Designing a minibinder for a Streptomyces dioxygenase

The binder covered a surface made mostly of loops on a 2,4'-dihydroxyacetophenone dioxygenase family protein from Streptomyces, where hydrophobic side chains lie among charged ones. All structures and outcomes here came from computational prediction, and none was confirmed by experiment.

Target sequence: MVPPEIAVAAMPDDDRVWVPQAPNVWFRPLMFNTVTGQWCNLLKVTASGIVSRHRHPGVVFGYVVKGKWHYYEHDWVAEAGHFVYEPPGEIHTLAVPPDCDEMITFFNINGAMAYVDENGVQTGYEDTFTKIDMCRAHYEKVGLGGGYVDQFIR

Starting binder, 90 residues: MARRLNINPDDSEEEKEELADEILEELREYLEENADDPDLSKYIGSDEKTAEFMQEEVLEILEDDDVSEEEKKGARTALYYAMKKAYKNR

A model of the two together, with the target as the first chain:
Amino acid sequence: MVPPEIAVAAMPDDDRVWVPQAPNVWFRPLMFNTVTGQWCNLLKVTASGIVSRHRHPGVVFGYVVKGKWHYYEHDWVAEAGHFVYEPPGEIHTLAVPPDCDEMITFFNINGAMAYVDENGVQTGYEDTFTKIDMCRAHYEKVGLGGGYVDQFIR
Amino acid sequence: MARRLNINPDDSEEEKEELADEILEELREYLEENADDPDLSKYIGSDEKTAEFMQEEVLEILEDDDVSEEEKKGARTALYYAMKKAYKNR
């Protein structure tokens, strides 16, 4: 049985679709694959926001829609129109430079996120299932209904 | 405690990094001087925790409609370099 396709406006004119992840960090879900654990989202990070140090056990693909960002651990900057490939196992910390008001990047994440401290010890964990739970709680709170996320679950 | 969480965005990269070190050291000292306050003591123990305290303070500045955009830009610059310094592990 083939799961149904998804074709949606990724950024509708309704700010409630953005789910808080951390201070100045939000995600907008596009697809959760519960068979493989893969998920896709847009990530929005405004100035002074970071995605704390973390590791992905699987590959991550990114495409920058707007703005720019970098990892503290690397010398390159990802900008609108850039494709990003992240090999599994790399530890990095995402930041938006202060001359950028906001970035939006599409990420296809093929594994979990393991947050780690400066010694590489795991301090937190997120995956497709924890992200679905975050969406349900947020969408219920903001009046879209907790079932709003169901359209993205495969 | 100083509300001088600001770095001129036009300073050189080296100057901004040095100022960020000074800000983190001042905040660390402030937090340690107030270790009896449980709302502050939770930020003691690492440069990362000091930077998290700074993040909370800067977010208040950024949300204040009476603060100029120029001052907000300086606060964002200060936080960026402080967070980068605190999270540097390589």

In the starting model, the binder's third helix laid R76, L79, Y80, M83, K84 and Y87 across the target's A47, S48, I50, R53, H70, Y72 and V96 to P98. From the second helix, Q55 met the target's P23, and E48 formed a salt bridge with its R53. Each variant was made from the baseline, the best design up to that point, and all substitutions were in the binder.

L62I with R90L likely left complex formation about the same. I62, in the second helix, only grazed the target's A47, while leucine at loop position 90 gave up arginine's faint contact with the target's E73. Little was gained or lost, and the baseline stayed.

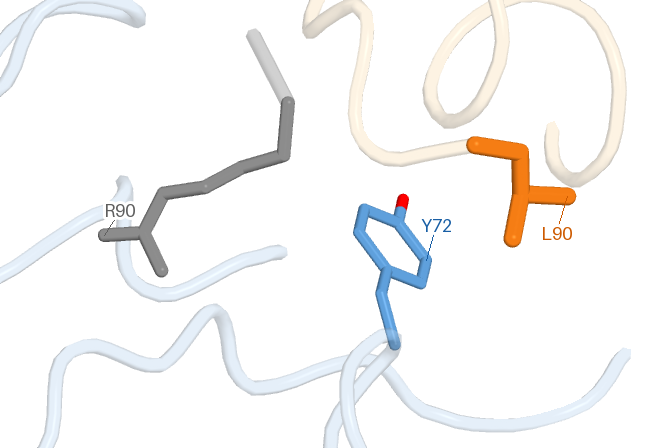
R90L near the target's Y72, with the old binder laid onto the new pose, the old side chain gray, the new one orange and the target blue. Only one of the repeated predictions is pictured each time, with dashes for its possible hydrogen bonds; a bond that most other predictions lack is treated as absent in the text.

Judged against the baseline, the L79F variant's predicted hold was firmer. Leucine had rested on the target's S48, and phenylalanine reached I50 as well, probably because its larger ring could span both. The binder's Q55 also gained a hydrogen bond to the target's S48 backbone. L79F was carried forward.

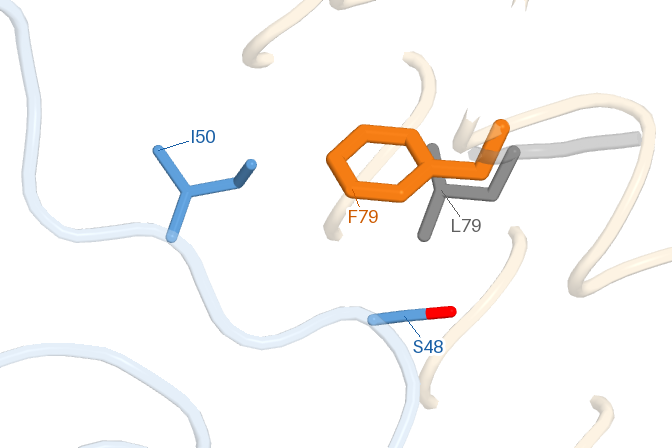
L79F with the target's S48 and I50.

The binder carrying Q55E, L59M and M83K showed a large loss of predicted affinity. It could not be placed reliably, so its contacts were unknown. M83 had lain against the target's I50 and Y72, where a charge may be costly, but the other two substitutions could also have been responsible.

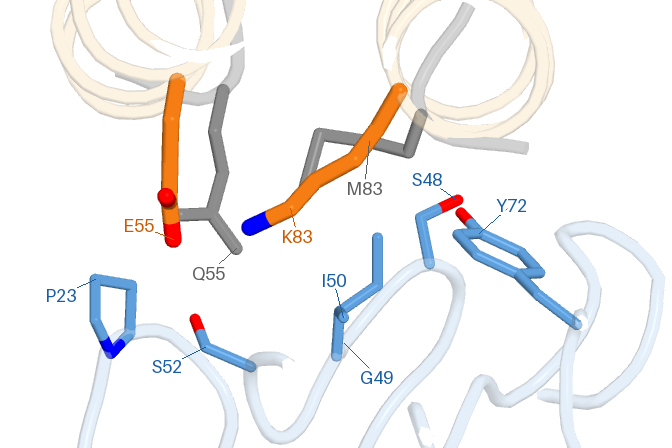
M83K and Q55E with the target's P23, S48, I50 and Y72.

K84E hurt predicted binding. Both side chains leaned on the target's Y72, though the binder's L59 lost contact with the target's N24. The new negative charge may have been unwelcome near the target's E73, but the contacts did not establish that.

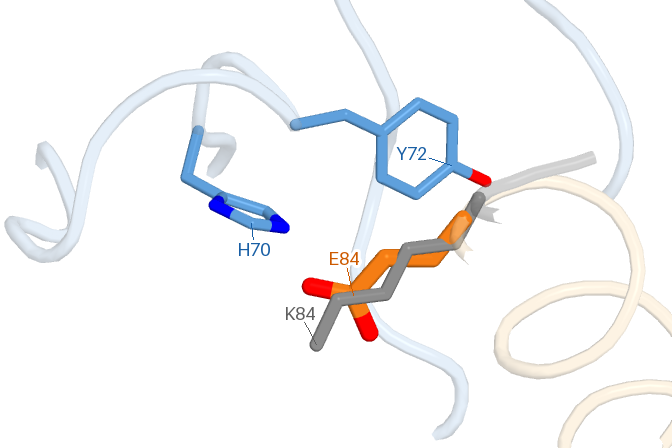
K84E with the target's H70 and Y72.

T50V with K88L gave a tighter binder in the model. The binder's position 50 made no lasting target contact before or after. Near the end of the third helix, leucine settled against the target's Y72 and E73, where lysine had found no steady partner. That added nonpolar contact was the likelier cause, although neither substitution was tested alone. Both entered the baseline.

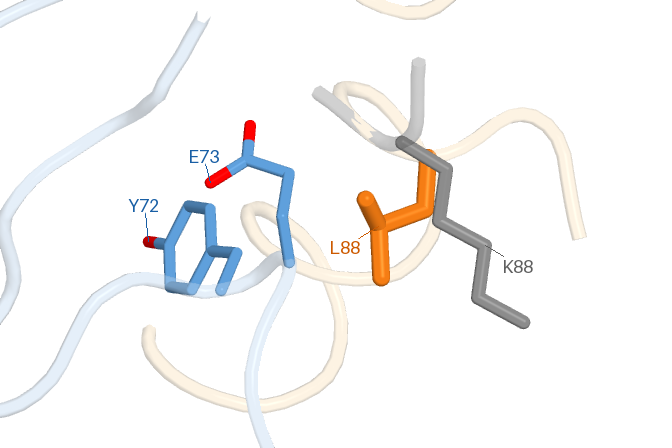
K88L with the target's Y72 and E73.

Reverting two positions with F79L and L88K likely disfavored complex formation strongly. L79 no longer reached the target's I50, and K88 left Y72 and E73 to merely brush R53. The binder's Q55 also lost its hydrogen bond. The result suggested that V50, still present, could not replace these hydrophobic contacts.

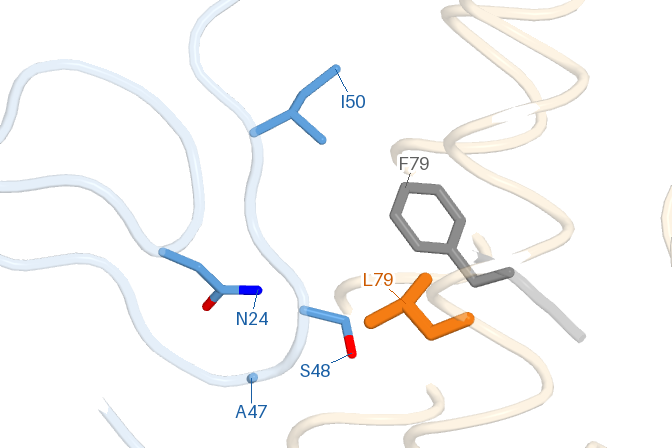
F79L with the target's N24, A47, S48 and I50.

With L62E, F79L and M83E, the modelled hold was looser. E62 only skimmed the target's A47, where leucine had by now been resting. L79 again fell short of the target's I50, and E83 kept I50 but lost Y72. All three thinned the hydrophobic contact, so blame could not be assigned to one.

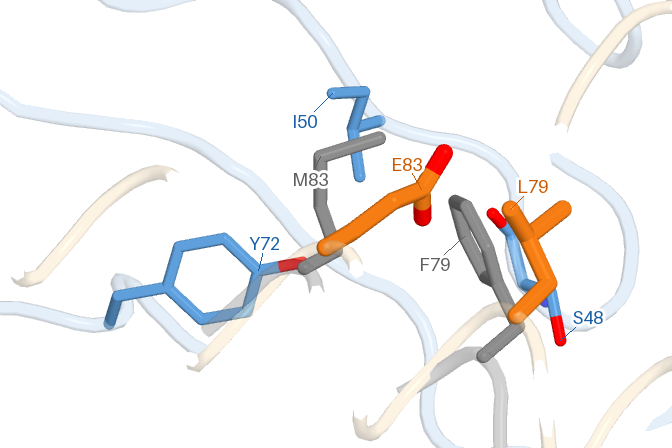
M83E and F79L with the target's S48, I50 and Y72.

K84E, tried again on the newer baseline, showed a loss of predicted affinity. Glutamate still touched the target's Y72, which gained a backbone hydrogen bond with the binder's Y80 but lost contact with its Y87. These small exchanges gave no clear explanation.

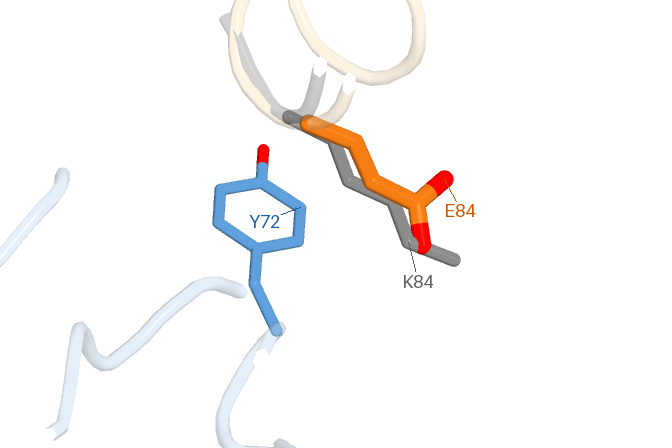
K84E with the target's Y72.

Y80H with N89E hurt binding in the prediction. Tyrosine had hydrogen-bonded to the target's H70 and nestled among H70, Y72, P97 and P98. The smaller histidine lost that bond and kept only H70 and P98. This probably mattered more than the change at loop position 89, which gave up just a glancing contact with the target's E118.

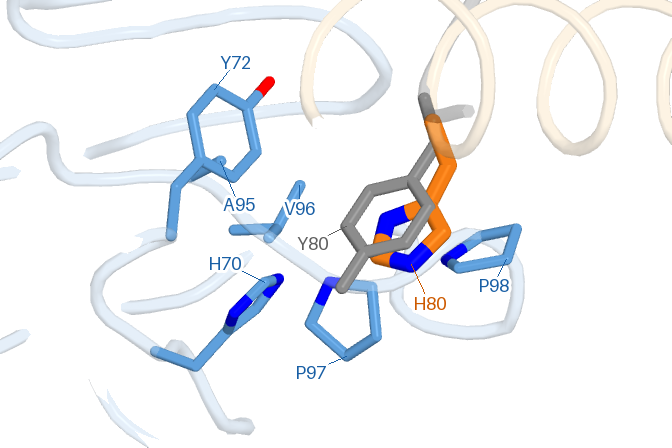
Y80H with the target's H70, Y72, P97 and P98.

T77I produced a binder predicted to be looser. Threonine, in the third helix, had hardly reached the target's P98, whereas isoleucine sat against it. The contacts did not explain the loss, a reminder that touching more of the target is not always a gain.

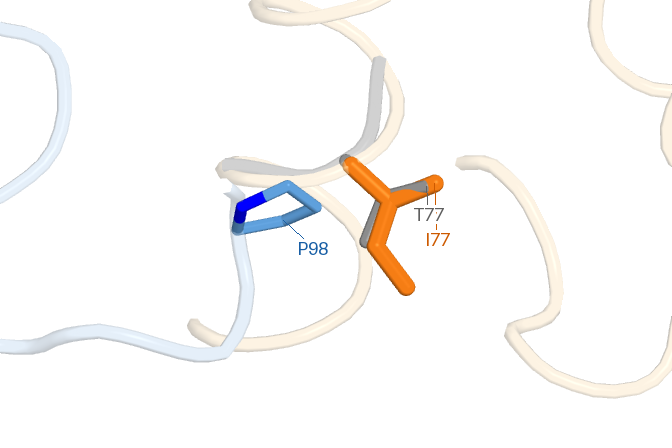
T77I with the target's P98.

M54I, L59A and R76K together likely disfavored complex formation. Position 54 stayed out of contact, and A59 kept only some of leucine's light touches. K76 preserved the salt bridge with the target's D101 but lost arginine's hydrogen bonds to the P98 and C100 backbone. Arginine's branched tip can donate bonds in several directions, which may be why it suited this loop.

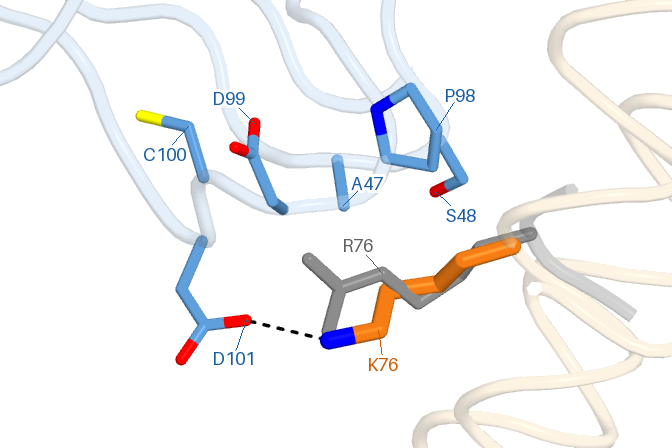
R76K with the target's A47, P98, C100 and D101.

The computed hold of the variant with Q55H and L59H was looser. H55 retained the hydrogen bond to the target's S48 backbone, but H59 brushed only N24, where leucine had also brushed P23, A47 and S48. The binder's L62 left the target's A47 too, so poorer packing along the second helix was a plausible cause.

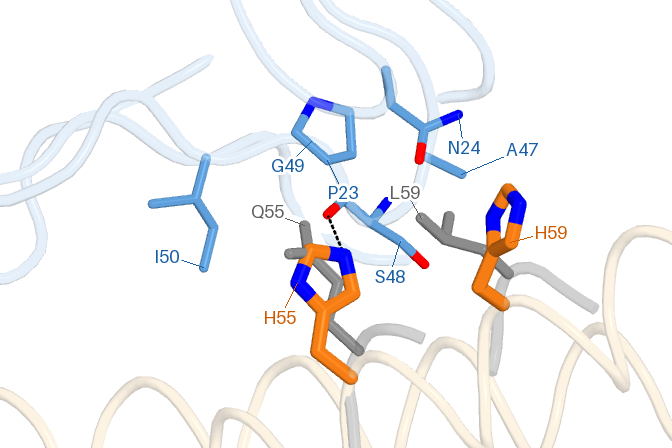
Q55H and L59H with the target's P23, N24, A47 and S48.

L88F brought a large drop in predicted affinity. Phenylalanine met the target's Y72 and E73 just as leucine had. Farther away, however, the binder's R76 lost its bonds to the target's P98 and C100 backbone, and L62 lost the target's A47. The bulkier ring may have nudged the helix out of its seat.

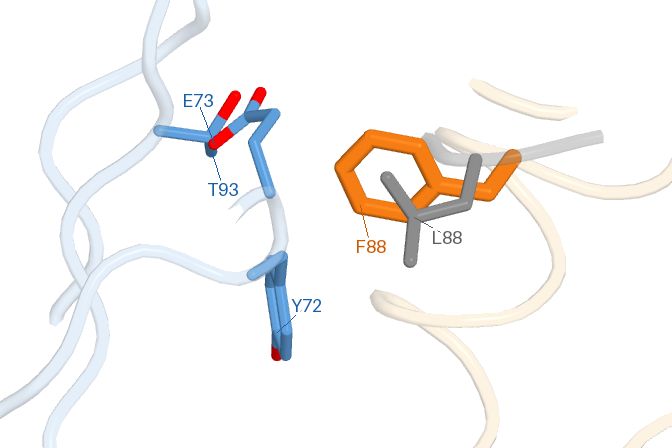
L88F with the target's Y72, E73 and T93.

Y80N, M83Y and Y87W together badly hurt predicted binding, and the model found no dependable placement. The original side chains had covered the target's I50, R53, H70, Y72, T93, P97 and P98. Shrinking one while enlarging two probably spoiled that fit, though their separate effects were unknown.

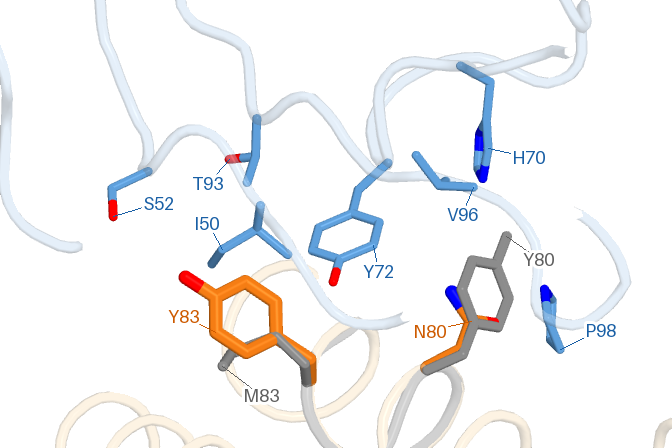
Y80N and M83Y, laid onto the earlier design's pose, with the target's I50, H70, Y72 and P98.

T77L with F79M gave a much looser binder in the model. L77 pressed against the target's P98, while M79 kept S48 but lost I50. The binder's R76 also lost both hydrogen bonds to the target backbone. Methionine, like leucine, seemed unable to replace the ring at 79, and added bulk at 77 may have contributed.

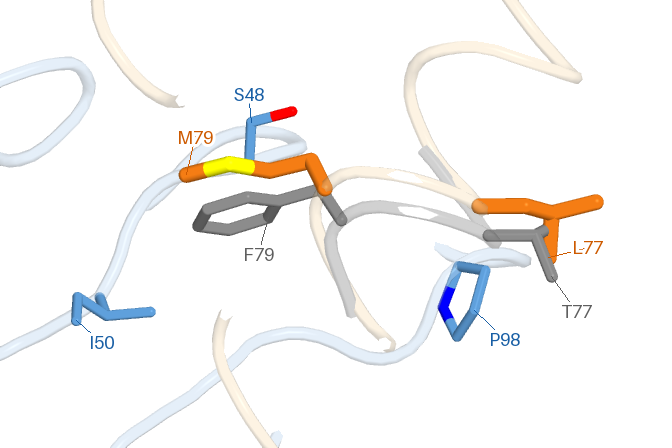
F79M and T77L with the target's S48, I50 and P98.

E48K, M83V and Y87R likely disfavored complex formation. The binder's K48 lost the salt bridge with the target's R53. R87 only grazed R53 and T93, giving up tyrosine's broad packing and backbone hydrogen bond, while V83 still met the target's I50 and Y72. Positive charges probably made poor partners for R53.

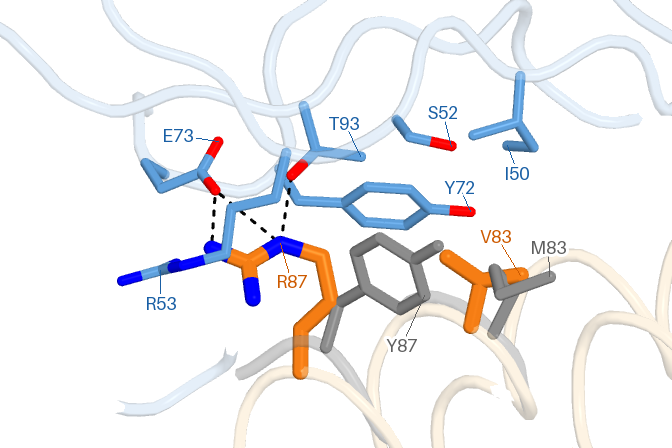
Y87R and M83V with the target's I50, R53, Y72 and T93.

With R76Y, the predicted hold was looser. Tyrosine lay against the target's S48, I50 and P98 and bonded to the V96 backbone, but arginine's links to P98, C100 and D101 disappeared. The pose shifted, costing the binder's E48 its salt bridge and Q55 its hydrogen bond. New contacts with the target's E118 and N119 apparently did not compensate.

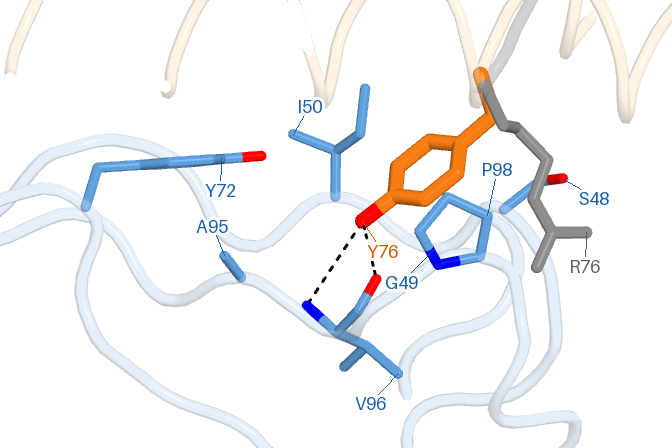
R76Y with the target's S48, I50, V96 and P98, the old binder laid onto the new pose.

The binder carrying I44V, M83F and K84E showed a gain in predicted affinity. Loop position 44 stayed clear of the target, F83 covered the target's I50 and Y72 as methionine had, and E84 remained on Y72. The binder's L59 settled onto the target's P23 and N24. Since K84E alone had been unfavorable, a snugger fit by the phenylalanine ring was a reasonable guess, but no variant isolated it. All three were kept.

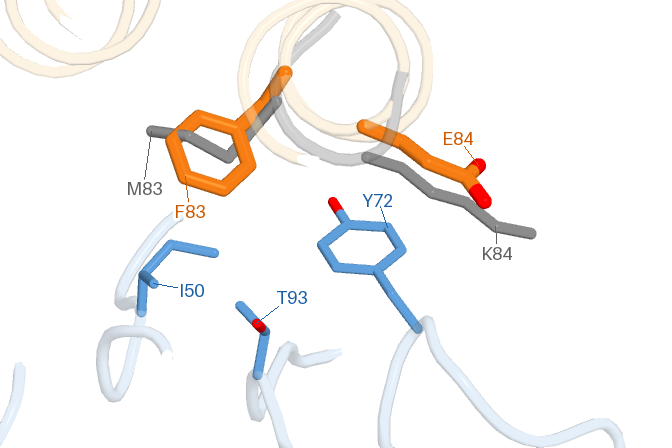
M83F and K84E with the target's I50, Y72 and T93.

This was the best design overall, predicted to bind far better than the start and with a confidently modelled interface. It carried I44V, T50V, L79F, M83F, K84E and K88L.

Final binder: MARRLNINPDDSEEEKEELADEILEELREYLEENADDPDLSKYVGSDEKVAEFMQEEVLEILEDDDVSEEEKKGARTAFYYAFEKAYLNR

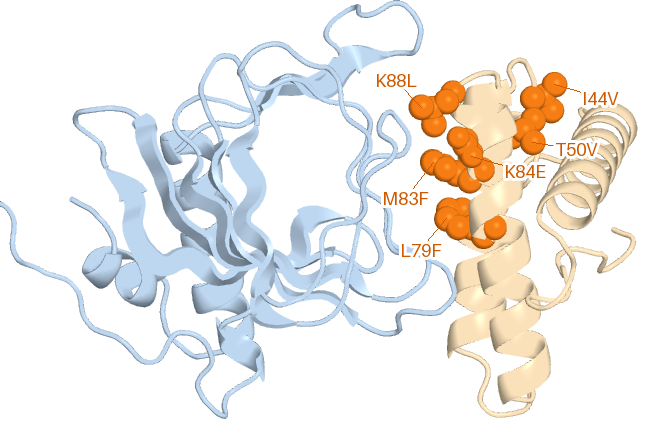
The final complex, with the target pale blue, the binder pale orange and side chains that differ from the start as orange spheres.

The predictions favored a hydrophobic face on the binder's third helix, centered on the target's I50 and Y72. That meant phenylalanine at 79, probably phenylalanine at 83, and leucine at 88. Polar anchors surrounded this face: the binder's R76 to the target's P98, C100 and D101, Y80 to its H70, and Y87 and E48 to its R53. On the second helix, Q55 bonded to the target's S48 backbone, with leucines at 59 and 62 covering its P23, N24 and A47.

The predictions disfavored bulkier hydrophobic residues at 77, phenylalanine at 88, replacing R76, and K84E on its own. On evidence from combined substitutions, they also argued against a charge at 83, a smaller residue at 80, and positive charges facing the target's R53. Added bulk appeared useful only where it fitted without disturbing the polar anchors.